# Designing a minibinder for ZinT

The target is the bacterial metal-binding protein ZinT.

Target sequence: MVAVGGSGQVHDTDGKEAHSHSHGDDQIYKGHFKDSQIKERVLSDWAGDWQSVYPHLQDGTLDPVMAHKAESGDQTADEYKAYYEIGYKTDVERITIDGDTVTFFKDGQPLKARYASDGYEILTYKKGNRGVRFIFKKTEGDAAAPQYIQFSDHRIAPEAADHYHLYWGNDRAALLEEVTNWPTYYPSSLSAKEIVSEMMAH

Starting minibinder: MKKERRRKLLRELYEALVDFENMLRKNPNMSIEELEKRLDERIAEIAEKYGYSEEEAMKHAKRLAKLFEEGPE

All structures and outcomes here are computed, and none has been tested by experiment.

## Trial 1: R6K+L67M

What does R6K+L67M do to the starting design? Predicted affinity is about the same. On the binder's first helix, K6 loses the salt bridge that arginine made with target D78. On the third, M67 lies against target Q75, Y80 and Y83, as leucine did. That salt bridge appears dispensable, and the starting design stays.

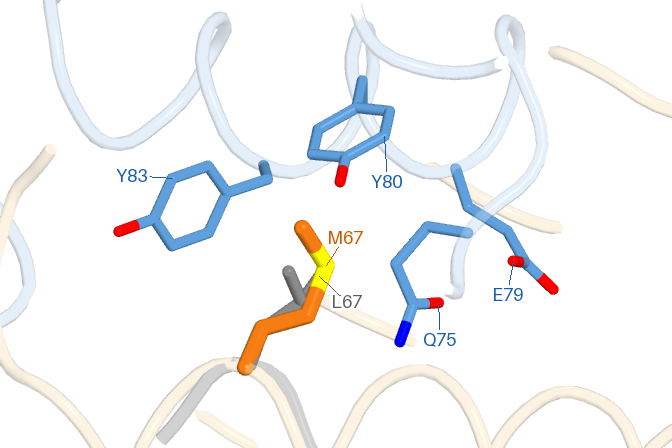
L67M near target Q75, E79, Y80 and Y83, with the old side chain gray, the new one orange and target residues blue. Dashes in these pictures mark polar contacts in a single prediction; the discussion ignores those that don't recur across predictions.

## Trial 2: R7K+E70Y

How does R7K+E70Y compare? The calculation has no preference, so neither change is kept. K7 gives up a salt bridge to target D78 and sits near the like charge of target K81. In the binder's tail, Y70 still touches target K127, trading glutamate's salt bridge there for a backbone hydrogen bond to target N129.

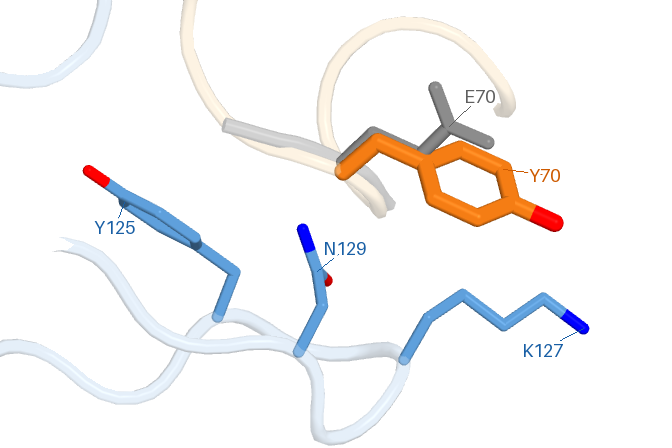
E70Y beside target Y125, K127 and N129.

## Trial 3: E70K+E73Q

What follows from E70K+E73Q in the tail? This pair is expected to enhance affinity and becomes the best design so far. K70 rests against target K127 without the former salt bridge, and its backbone bonds to target N129. E73 had a salt bridge to target K69 and hydrogen bonds to target Y84 and H154; Q73 instead bonds through its backbone to target Y83 and Y84.

A tail with fewer acidic side chains may settle better here, but the two changes cannot be credited separately.

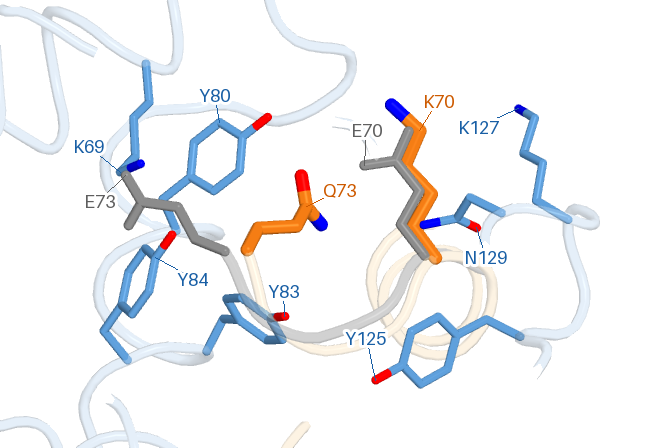
E70K and E73Q among target K69, Y83, Y84, K127 and N129.

## Trial 4: Y14M+E15S

Does Y14M+E15S alter the picture? Predicted affinity holds level, and the pair is dropped. M14 covers target Y83 and I86, as tyrosine did, and also touches A82, while S15 loses contact with target I86. The binder shifts, bringing its F68 against target Y83. Methionine seems an adequate substitute on this largely nonpolar patch.

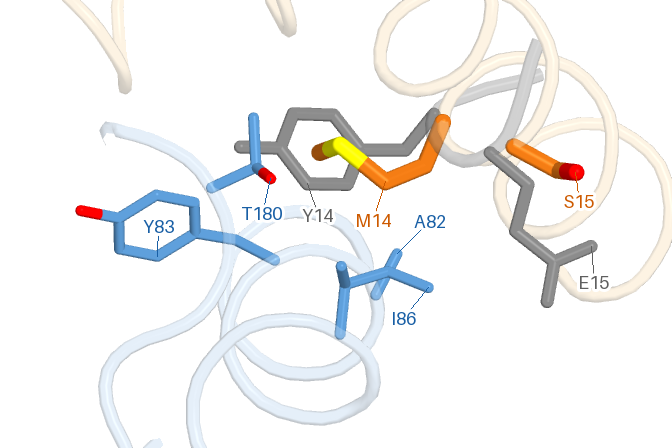
Y14M and E15S facing target A82, Y83 and I86.

## Trial 5: R6Y+Q73V

What about R6Y+Q73V? The design is expected to bind about as well and is not adopted. Y6 leans on target D78 in place of a salt bridge. V73 retains the backbone bonds to target Y83 and Y84 and adds one to target K69, while a shift in pose separates binder P72 from target Y125. Bonds made by the backbone can survive a very different side chain.

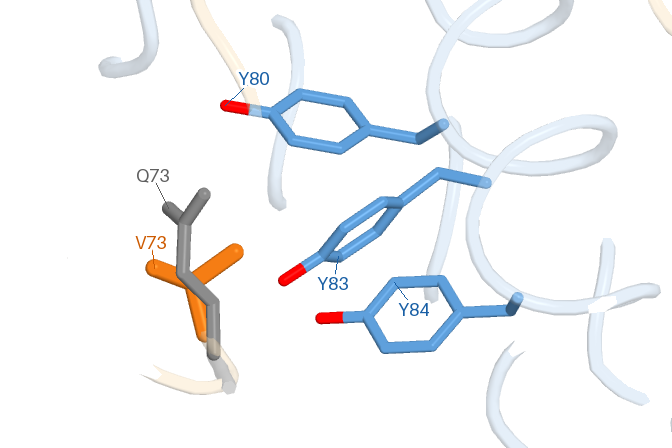
Q73V near target Y80, Y83 and Y84.

## Trial 6: L67Q+E69I

How does L67Q+E69I fare? It is disfavored by the calculation and discarded. Q67 gains a hydrogen bond to target Q75 but no longer reaches target Y80. In the binder, E69 paired backbone to backbone with target K126 and K127, whereas I69 holds only K127. Either the reduced aromatic contact or the weakened pairing could be responsible.

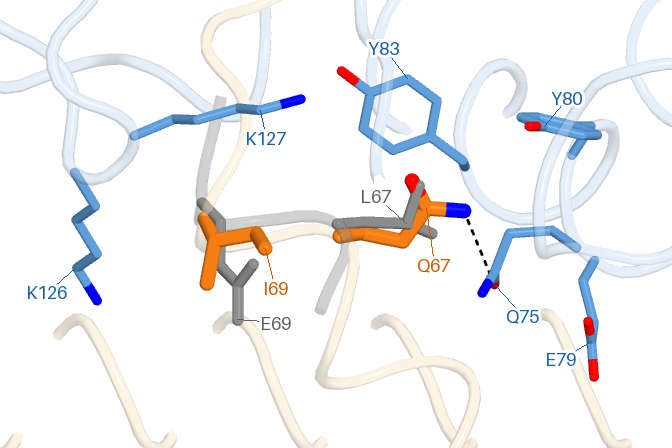
L67Q and E69I with target Q75, Y80, Y83, K126 and K127.

## Trial 7: R11V+R63Y

What happens when R11V+R63Y replaces two arginines? Predicted affinity is essentially unchanged, so the best design so far stands. V11 keeps contact with target E85 and adds A82. Binder Y63 retains a backbone bond to target Q75 but loses the salt bridge to target E79. In the shifted pose, binder H60 hydrogen-bonds to E79, perhaps compensating.

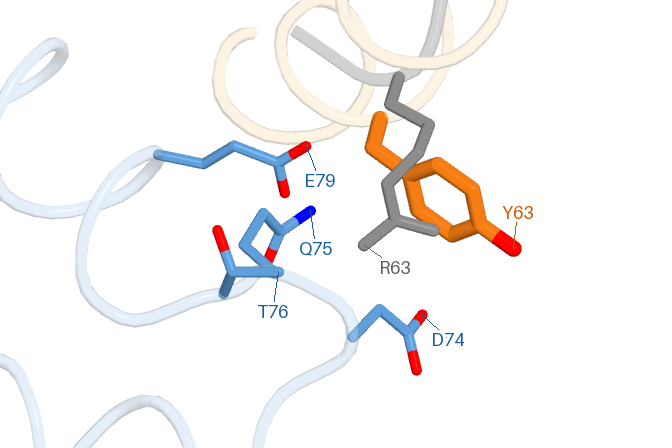
R63Y beside target D74, Q75, T76 and E79.

## Trial 8: L10V+E15Q

Where does L10V+E15Q, on the first helix, lead? Predicted affinity is higher, making this the best design so far. The smaller V10 touches target E79 but no longer D78, and Q15 only grazes target I86. Elsewhere, binder H60 bonds to target E79, binder R63 settles against target Q75 and binder P72 meets target H165.

Since both changed residues touch less, the gain may come from a better fit of the whole binder, or from removing a negative charge near an acidic target helix.

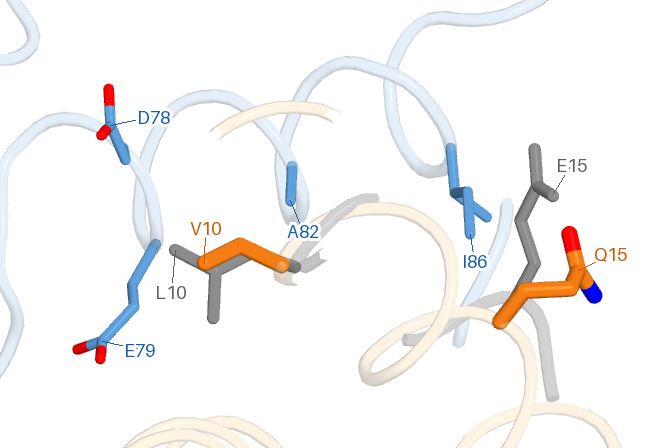
L10V and E15Q along target D78, E79, A82 and I86.

## Trial 9: L64A+K66R

What is the effect of L64A+K66R on the third helix? The result is expected to be a much weaker binder and is set aside. A64 is too short to reach target E79, where leucine rested. R66 loses lysine's salt bridge to target D74 and only brushes Q75. Binder Y14 also slips off target I86, suggesting that the disturbance spreads to the first helix.

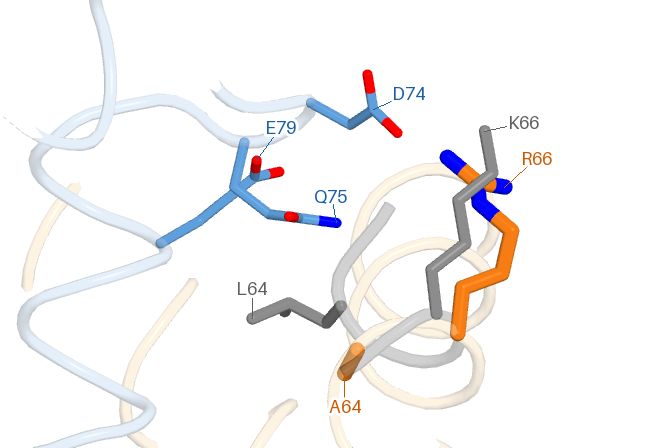
L64A and K66R near target D74, Q75 and E79.

## Trial 10: R7N+F68T

Does R7N+F68T matter? The calculation rates it about equal, and it is not kept. N7 loses the salt bridge to target D78 but also avoids the like charge of target K81. T68 leaves target T180, which phenylalanine touched. New contacts, including a backbone bond from binder G71 to target Y83, may offset the losses.

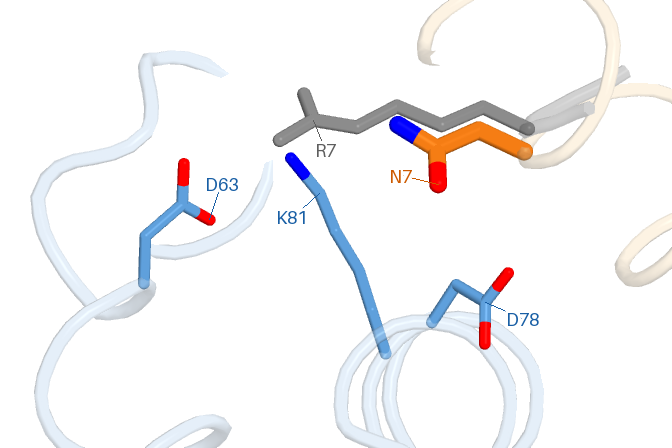
R7N near target D63, D78 and K81.

## Trial 11: R11M+Y14K

What comes of R11M+Y14K? Predicted affinity is far lower, and the pair is rejected. M11 touches target A82 and E85 without arginine's salt bridge to E85. K14 still reaches target A82 and I86 but loses Y83, and the pose moves. Because valine was tolerated at binder position 11 in another pairing, the likelier cause is lysine's charge on a nonpolar patch.

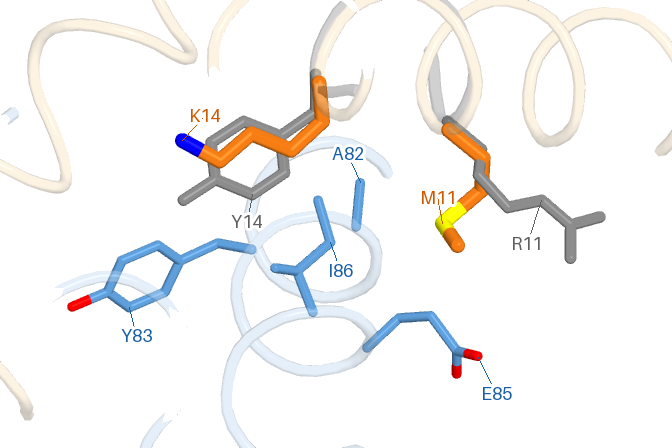
R11M and Y14K facing target A82, Y83, E85 and I86.

## Trial 12: R7K+N29D

And R7K+N29D? No real change in affinity is expected, and neither is carried forward. K7 touches target D78 without a salt bridge, while binder loop position 29 makes no lasting target contact before or after. Once more, the arginine at position 7 seems optional.

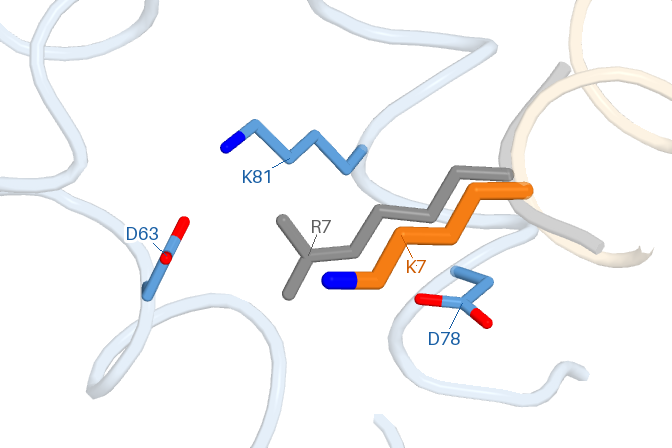
R7K near target D63, D78 and K81.

## Trial 13: V18N+L64N

How do the two asparagines of V18N+L64N perform? They are strongly disfavored by the calculation and are dropped. V18 nestled against target I86 and T180; N18 still touches I86 and hydrogen-bonds to T180. N64 replaces leucine's packing on target E79 with a hydrogen bond. The binder shifts, and its Y14 leaves target I86. Polar groups must shed water to enter an interface, and these new bonds probably do not repay that cost.

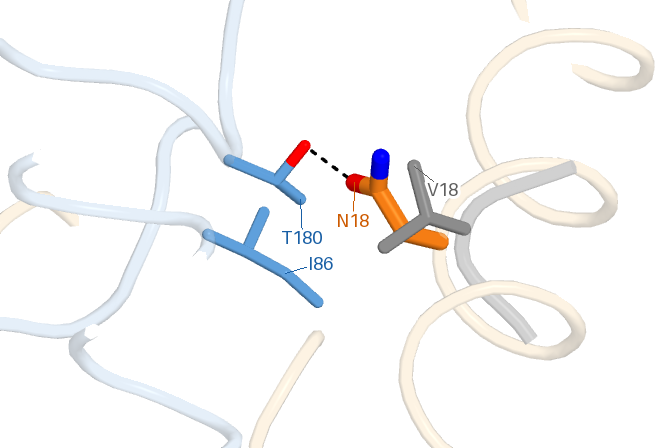
V18N beside target I86 and T180.

## Trial 14: Y14F+V18S

What does Y14F+V18S bring? It is expected to reduce affinity sharply, so it is not retained. F14 covers the same target A82, Y83 and I86 as tyrosine, but the small, polar S18 keeps only target T180 and loses I86. This points toward position 18, although the missing tyrosine hydroxyl could also matter.

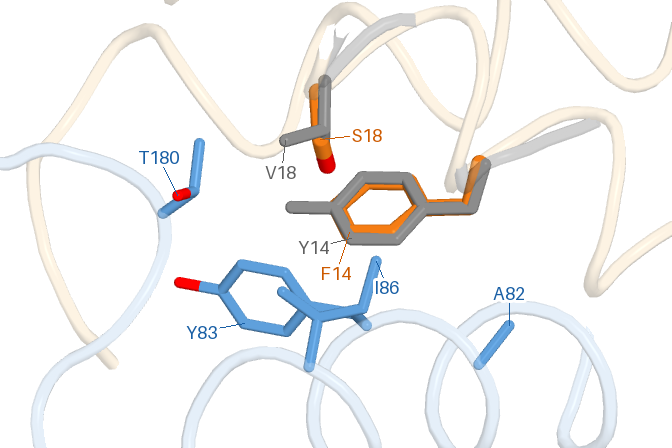
Y14F and V18S with target A82, Y83, I86 and T180.

## Trial 15: R11P+Y14L

How does the design respond to R11P+Y14L? Predicted affinity is lower, and the best design so far remains. P11 loses the salt bridge to target E85, and L14 touches target A82 and Y83 but misses I86. Binder R6 and H60 also release target D78 and E79, respectively. Proline cannot donate a backbone hydrogen bond and may distort the first helix.

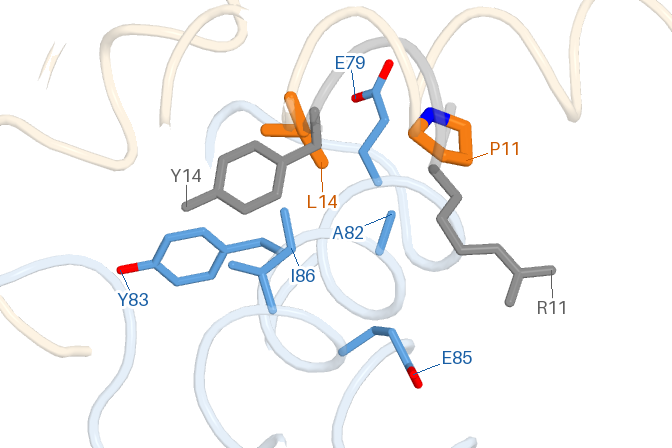
R11P and Y14L near target A82, Y83, E85 and I86.

## Trial 16: L67K+Q73N

What difference does L67K+Q73N make? Little, according to the calculation, and it is not adopted. K67 lies along target Q75 and Y83 but loses Y80, while N73 preserves the backbone bonds to target Y83 and Y84. Contact with Y80 thus looks optional, which hints that the weakened backbone pairing mattered more in L67Q+E69I.

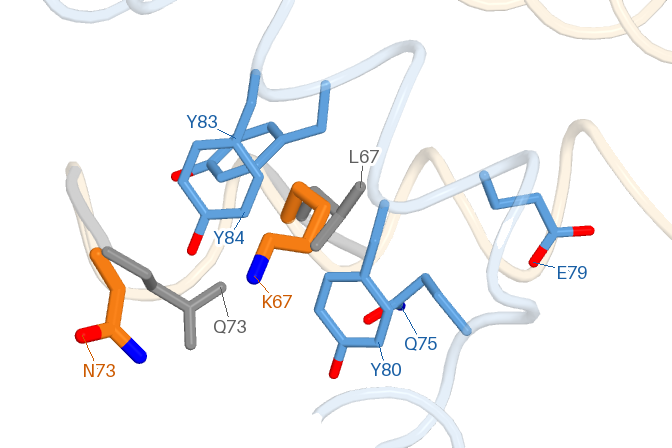
L67K and Q73N among target Q75, Y80, Y83 and Y84.

## Trial 17: R63S+L64R

What happens with the neighboring changes R63S+L64R? Predicted affinity falls steeply, and the pair is discarded. Binder R63 had held target Q75 and E79, with L64 also against E79. The variant cannot be placed reliably, so its contacts are unknown. An arginine near a glutamate may sound attractive, but every pair replacing L64 has fared badly, suggesting that its nonpolar bulk matters.

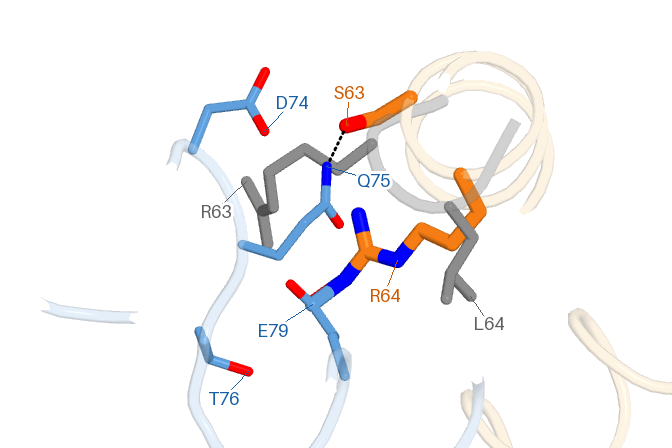
R63S and L64R near target D74, Q75, T76 and E79.

## Trial 18: R63F+G71W

How does R63F+G71W turn out? It is expected to be a far weaker binder and is not kept. Binder F63 retains only the backbone bond to target Q75. W71 presses on target Y125, which glycine scarcely touched, but the pose shifts and binder E69 loses its backbone pairing with target K126 and K127. Since tyrosine was tolerated at position 63, the bulky tryptophan more likely dislodges the tail.

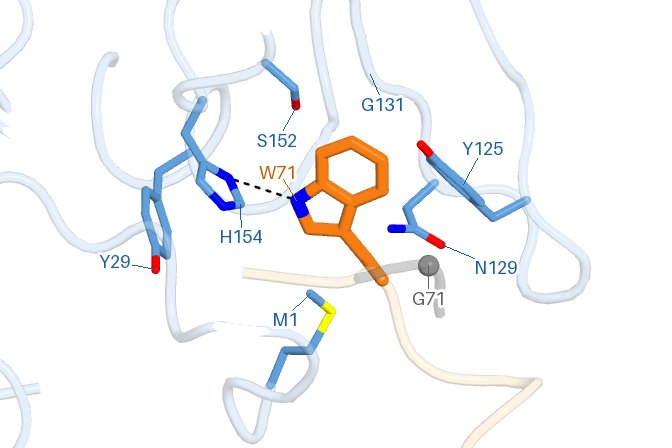
G71W near target Y125, N129 and H154.

## What ZinT wants from a binder

The best design overall carries L10V+E15Q+E70K+E73Q. Its predicted affinity is far higher than that of the start, and its interface is modelled with confidence.

Final sequence: MKKERRRKLVRELYQALVDFENMLRKNPNMSIEELEKRLDERIAEIAEKYGYSEEEAMKHAKRLAKLFEKGPQ

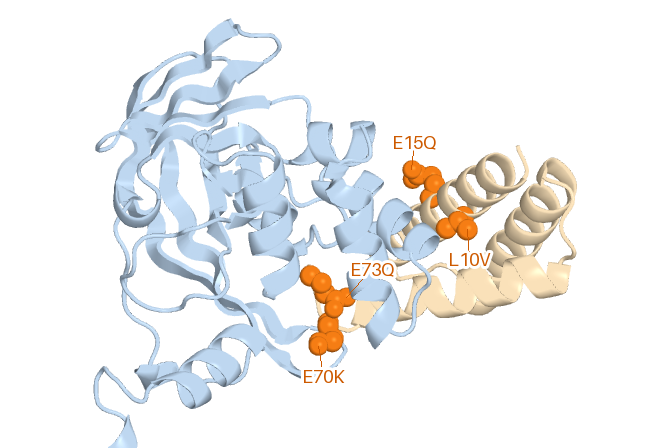
The final complex, with the target pale blue, the binder pale orange and side chains that differ from the start as orange spheres.

The predictions favor nonpolar contact at the center: tyrosine, or perhaps methionine, at binder position 14 over target A82, Y83 and I86, valine at 18 against target I86 and T180, and leucine at 64 against target E79. They also favor a tail with glycine at 71 and backbone bonds from positions 69, 70 and 73 to target K126, K127, N129, Y83 and Y84. Valine at 10, glutamine at 15 and 73, and lysine at 70 make up the preferred pairs, which together remove three glutamates.

Basic binder residues face the acidic target D74, D78, E79 and E85. The arginines at 6, 7, 11 and 63 each appear replaceable, as do the residues at 67 and 68, while K66 is safer left alone. Because all changes came in pairs, these assignments are inferences. On that footing, the predictions argue against small or polar side chains at 18 and 64, lysine at 14, proline within the first helix, and bulk at 71 that disrupts the tail's backbone pairing.